# Changing a nanobody one residue at a time against a plant dehydrogenase-like protein

The target, a (+)-neomenthol dehydrogenase-like protein from Lythraceae (possibly just one domain): MAEASTILTAQRYAVVTGANKGVGFEICRLLYMKGVTVILTSRDEKKGLEAVCRLKEELSQQGSASLAGVGEVLFHQLEVTDSASIGSLVEFIESQYGKLDILVNNAGISGIVMDGNAFRRAVERAGGWVSLLTIYPLL

The starting nanobody, numbered sequentially along its chain: QVQLVETGGGLVQPGGSLRLSCTASGFIFSLYRMTWYRQAPGKQRELVAVIRSDGSNTNYTDSVRGRFTISRDNTKNMVYLQMNSLKPEDTAVYYCNVGGGTSWGQGTQVTVSS

The two are predicted to dock like this:
Amino acid sequence: MAEASTILTAQRYAVVTGANKGVGFEICRLLYMKGVTVILTSRDEKKGLEAVCRLKEELSQQGSASLAGVGEVLFHQLEVTDSASIGSLVEFIESQYGKLDILVNNAGISGIVMDGNAFRRAVERAGGWVSLLTIYPLL
Amino acid sequence: QVQLVETGGGLVQPGGSLRLSCTASGFIFSLYRMTWYRQAPGKQRELVAVIRSDGSNTNYTDSVRGRFTISRDNTKNMVYLQMNSLKPEDTAVYYCNVGGGTSWGQGTQVTVSS
Repeated sequence: MAEASTILTAQRYAVVTGANKGVGFEICRLLYMKGVTVILTSRDEKKGLEAVCRLKEELSQQGSASLAGVGEVLFHQLEVTDSASIGSLVEFIESQYGKLDILVNNAGISGIVMDGNAFRRAVERAGGWVSLLTIYPLL
Repeated sequence: QVQLVETGGGLVQPGGSLRLSCTASGFIFSLYRMTWYRQAPGKQRELVAVIRSDGSNTNYTDSVRGRFTISRDNTKNMVYLQMNSLKPEDTAVYYCNVGGGTSWGQGTQVTVSS
């Protein structure tokens, strides 16, 4: 009882790069269905907000029961080639969660992936903890 | 297009209180977390407080915890920051944001001075 309740209330946090459409978008959906709090990222604010809106609409229509509603879908802007953009995300993760559990390093249409080890080091330098499984989707 | 309008700033003595308001448009407000940031002269913009889309969870930077309260009214597309026990170090321009977004309003100046 107490162990199951503790597990259900423990939050896991994921970042998905290039996530406003395509494979990254679908990975956000699947992670959310597993109860993960997912940071959906894209370089363009408008496209990212539209993606979160679309995902929430699709989830409300599906009625899937699993762990839906345990986590949350968030937007954060991310340009994977811009150190200031990366730094903004790192500071958000550290200040709000103190950790990141999953990085889905998805290239998206650009074909450009973030340096996952550099990202892990940046979170740790900011004072966060990274219990990380970096996942690269097949291209 | 995302638009954010901050109001409620002003000049206040140390120990005083202010309530900031933010009106948001250009997106479905109730779907997104909202944040307050602040930027003091010569400093980088820093995150102050975050509130979940449904208002069920809040978080604060350590320097304001216990003194500031973020809240929202999804029926009015408003987010608020109640600031109590103000200190000179709270002097800054305050901005609301759609959590990690790149659209900013003009901000509202808060000045804490004796």

The site includes a helical stretch of the target from E45 to K56, a strand from E72 to Q77, and another helical stretch around F92 and Q96. Structures and outcomes here are computer predictions, and real binding may differ. Each design makes one change to the parent, the best nanobody so far.

## V98L

What does a longer side chain do at CDR3 position 98? V98L weakens the modelled interaction. Leucine rests against target L49 as valine does, but framework L47 loses touch with target F92. The extra bulk may shift how the nanobody sits.

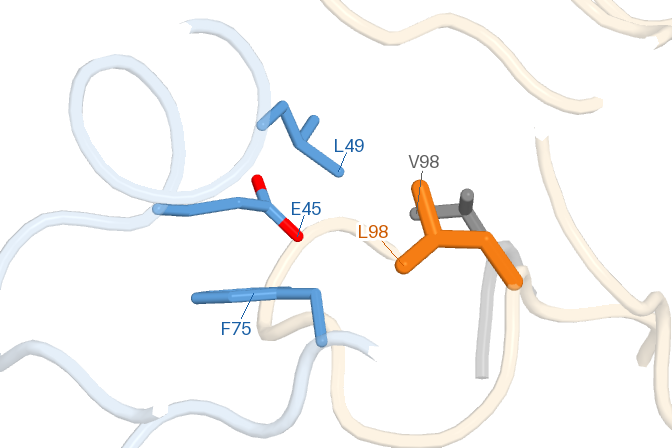
V98L near target E45, L49 and F75, with the old side chain gray, the new one orange and target residues blue. Dashes in these pictures mark polar contacts in a single prediction; the text counts only contacts that most of the models share.

## Y32R

Can arginine replace this CDR1 tyrosine? With Y32R, the modelled interaction gets much weaker. Tyrosine lies against target L49 and V52 and hydrogen-bonds to the L49 backbone. The arginine design cannot be placed reliably, perhaps because charge suits this greasy patch poorly.

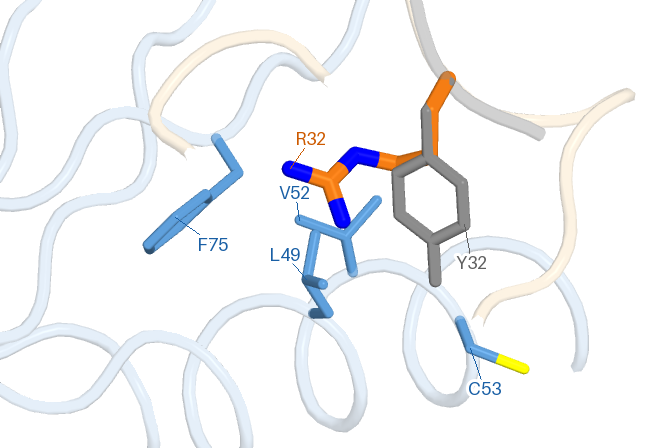
Y32R laid onto the parent's pose, near target L49, V52, C53 and F75.

## S53D

How does an acid fare in CDR2? S53D strengthens the modelled interaction and becomes the parent. Serine only grazes target K56 and E72, whereas aspartate forms a salt bridge with K56. That pairing probably outweighs the lost contact between nanobody R33 and target F92.

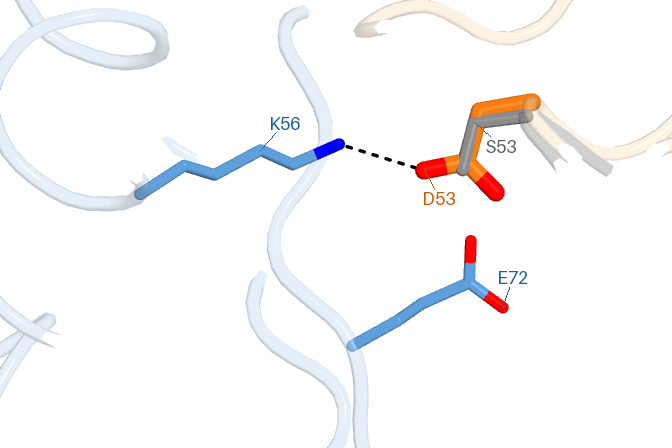
S53D with target K56 and E72.

## D53G

And with no side chain there? D53G makes the modelled interaction weaker. Glycine has no steady contact with the target, so the bridge to K56 disappears, as does one between neighbouring nanobody R52 and target E72.

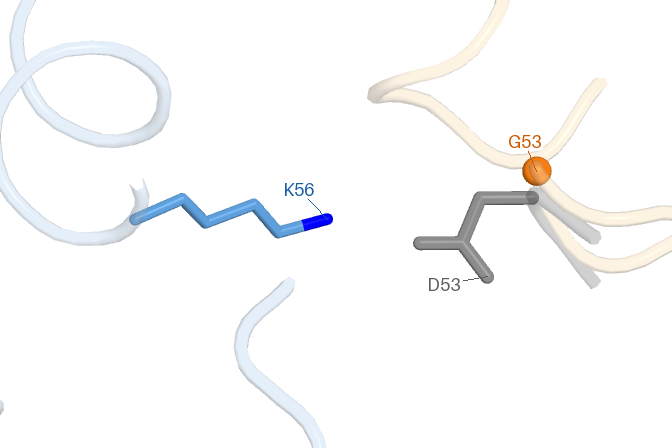
D53G with target K56.

## G101A

What does a methyl group do at CDR3 position 101? The modelled interaction weakens sharply with G101A, and no dependable pose emerges. Glycine only brushes target E45 and F75, so its value may lie in the backbone shapes it permits.

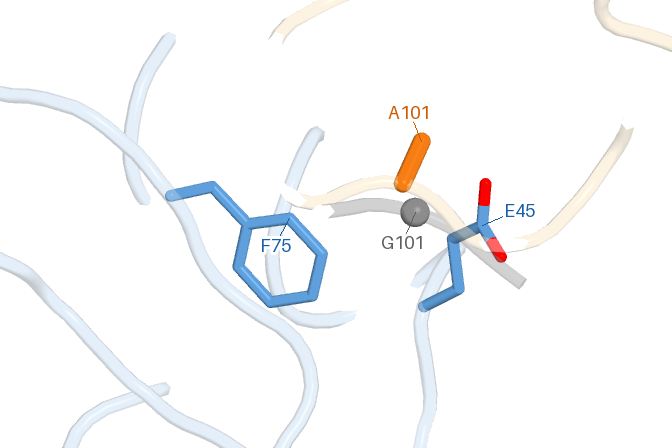
G101A with target E45 and F75.

## S103R

What happens with arginine near target E45? S103R leaves the modelled interaction far weaker. This CDR3 serine hydrogen-bonds to E45 through both backbone and side chain. Arginine hardly contacts it despite the opposite charge, and a new bond from nanobody T102 to E45 apparently cannot compensate.

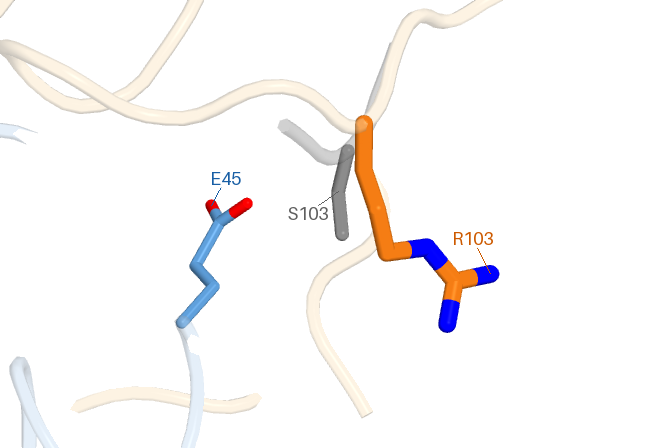
S103R with target E45.

## G100A

How about alanine at CDR3 position 100? The modelled interaction gets weaker with G100A. Alanine keeps glycine's backbone hydrogen bond to target Q77 and adds contact with H76, but nanobody R52 loses its salt bridge to target E72. The methyl group may nudge the pose.

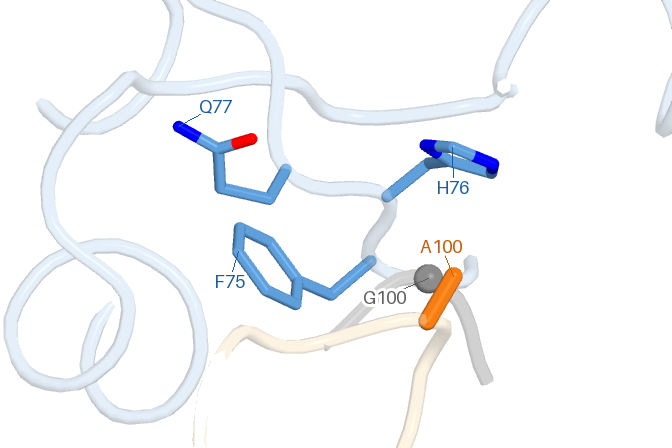
G100A with target F75, H76 and Q77.

## R52F

Can a ring stand in for this CDR2 arginine? R52F greatly weakens the modelled interaction, leaving the pose uncertain. Arginine lies along target E72 and pairs with its charge, something phenylalanine cannot do.

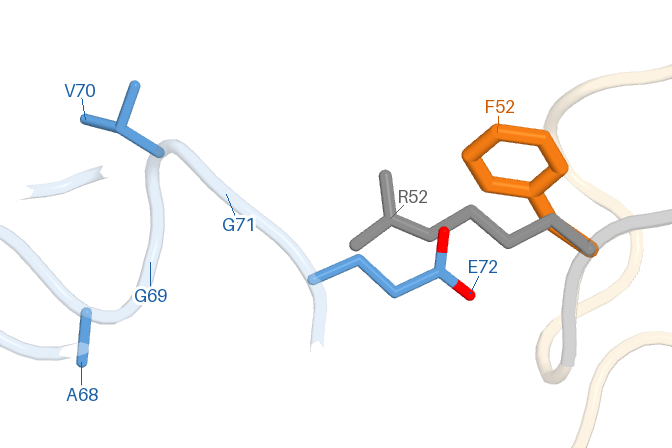
R52F with target A68, G69, V70, G71 and E72.

## Y32Q

What about glutamine at position 32? The modelled interaction gets stronger, and Y32Q joins S53D in the parent. Glutamine gives up target V52 but retains tyrosine's contact and backbone hydrogen bond with L49.

Nanobody V2, F27 and I28 now reach target E45, L49 and C53, respectively, although G100 loses its bond to target Q77. The slimmer side chain may let CDR1 settle closer to the helix.

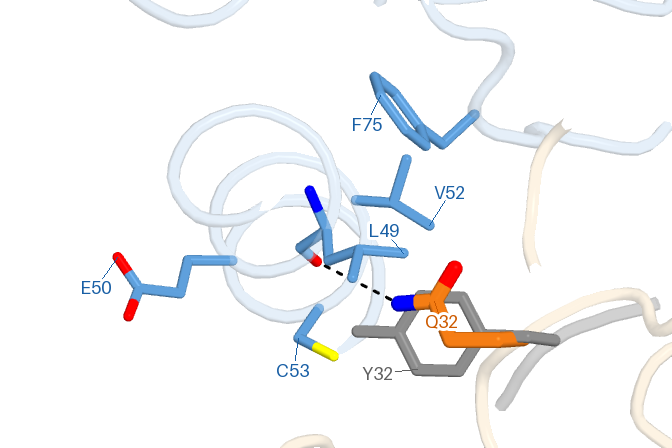
Y32Q with target L49, E50, V52, C53 and F75.

## Q32D

Does aspartate serve the same role? Q32D makes the modelled interaction much weaker. It still touches target L49 but loses the hydrogen bond, and nanobody F27 slips off L49. Aspartate's side chain is shorter, charged and normally unable to donate a hydrogen to a backbone carbonyl, a likely handicap.

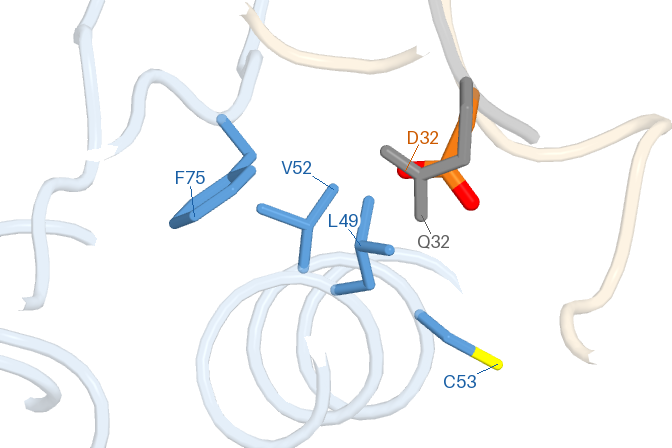
Q32D with target L49, V52, C53 and F75.

## G99M

What does methionine do at CDR3 position 99? With G99M, the modelled interaction drops steeply. Glycine's backbone bond to target Q77 passes to nanobody G100, and methionine contacts target L74 and F92. Framework L47 meanwhile loses target E91 and F92, suggesting that the newcomer displaces it.

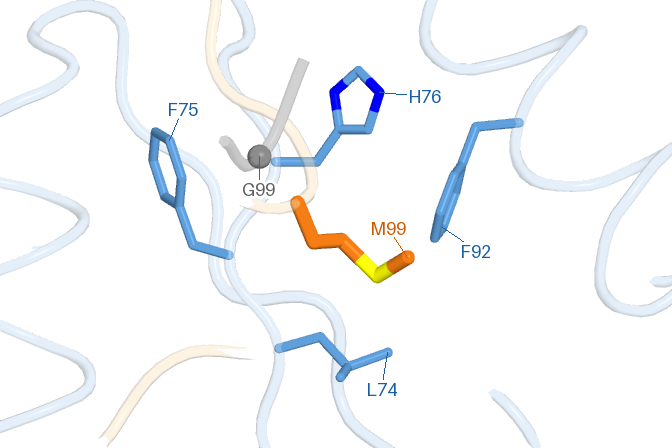
G99M with target L74, F75, H76 and F92.

## D53L

How does leucine compare with aspartate at position 53? The modelled interaction is far weaker with D53L. The change removes a like-charge encounter with target E72, but also the salt bridge to K56, which leucine only skims. The attraction seems to matter more than the repulsion.

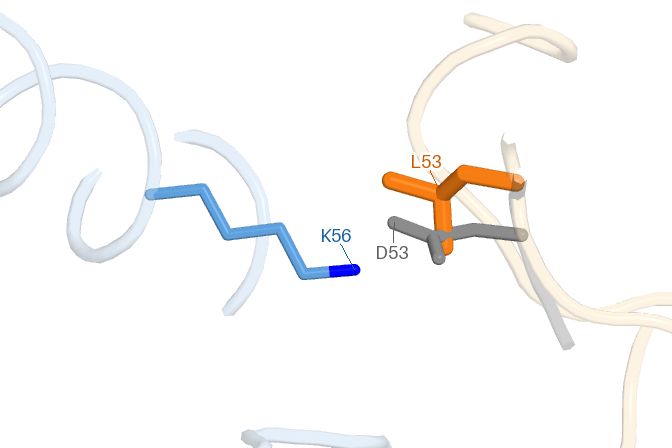
D53L with target K56.

## G101A with Q32 in place

How does G101A fare in the current parent? It weakens the modelled interaction. Where glycine grazes target E45 and Q77, alanine presses against E45, and nanobody V2 loses its own contact there. Crowding or reduced loop flexibility could be responsible.

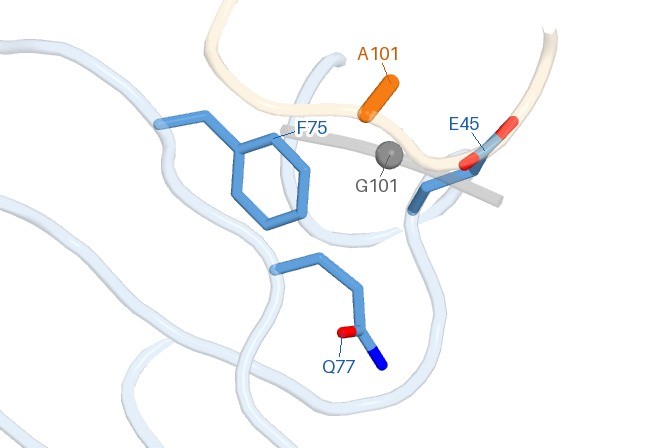
G101A with target E45, F75 and Q77.

## V98N

What about a polar residue at position 98? V98N yields a weaker modelled interaction. Asparagine still meets target L49, while nanobody N59 loses its hydrogen bond to the backbone of target S95. An amide is probably a poorer partner for leucine than valine is.

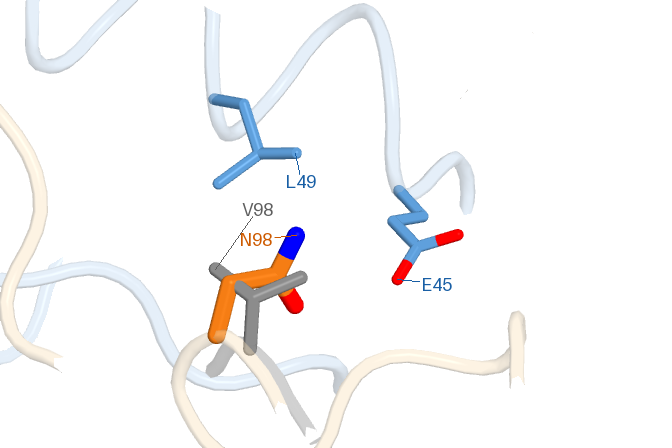
V98N with target E45 and L49.

## G100T

What does threonine bring to position 100? G100T weakens the modelled interaction considerably. Glycine has only glancing contacts in this parent, whereas threonine hydrogen-bonds to target H76 and Q77 and touches F92. However, nanobody F27 loses target L49 and L47 loses target E91, so local gains may cost the wider fit.

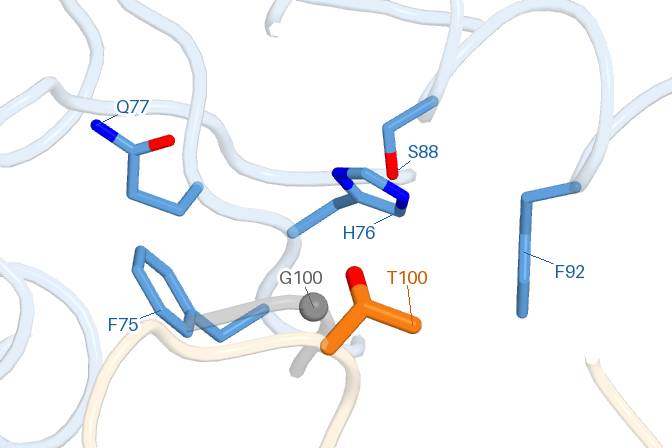
G100T with target F75, H76, Q77, S88 and F92.

## V50F

Does a ring at CDR2 position 50 make a difference? V50F leaves the modelled interaction about the same, and the parent keeps valine. Valine touches target F92 and Q96, phenylalanine only Q96. Nanobody R33 gains hydrogen bonds to target Q96 and Y97 while V2 and L47 lose contacts, possibly an even trade.

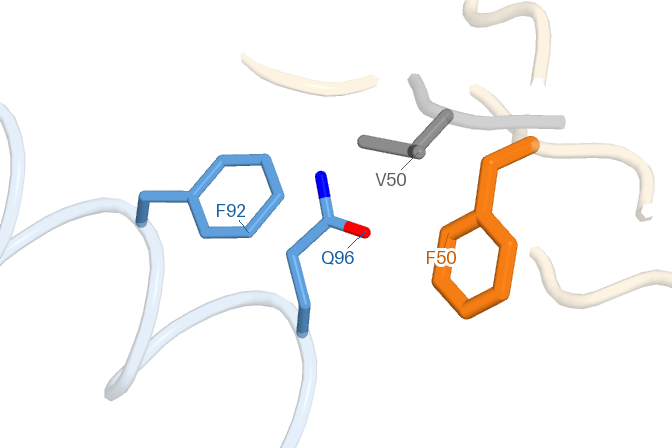
V50F with target F92 and Q96.

## What this target wants

The best design is Y32Q+S53D, with a confidently predicted interface and a much stronger modelled interaction than the starting nanobody.

Its sequence: QVQLVETGGGLVQPGGSLRLSCTASGFIFSLQRMTWYRQAPGKQRELVAVIRDDGSNTNYTDSVRGRFTISRDNTKNMVYLQMNSLKPEDTAVYYCNVGGGTSWGQGTQVTVSS

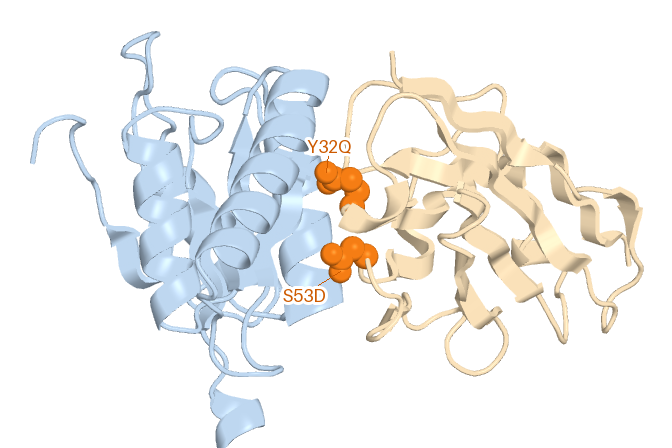
The final complex, with the target pale blue, the nanobody pale orange and the changed side chains as orange spheres.

The predictions favor an acid at nanobody position 53 to pair with target K56, and arginine over phenylalanine at 52, beside target E72. At 32 they favor a neutral hydrogen-bond donor for the backbone of target L49, with glutamine ahead of tyrosine. Nanobody F27, I28 and L31 cover the same helix, while R33, L47, V50 and N59 meet the target surface around F92 and Q96.

In CDR3, the predictions favor small residues: valine at 98 against target L49, glycines from 99 to 101 along the strand at target Q77, and serine at 103 to hydrogen-bond with target E45. They argue against either charge tried at 32, arginine at 103, and side chains on those glycines, even ones that make new contacts.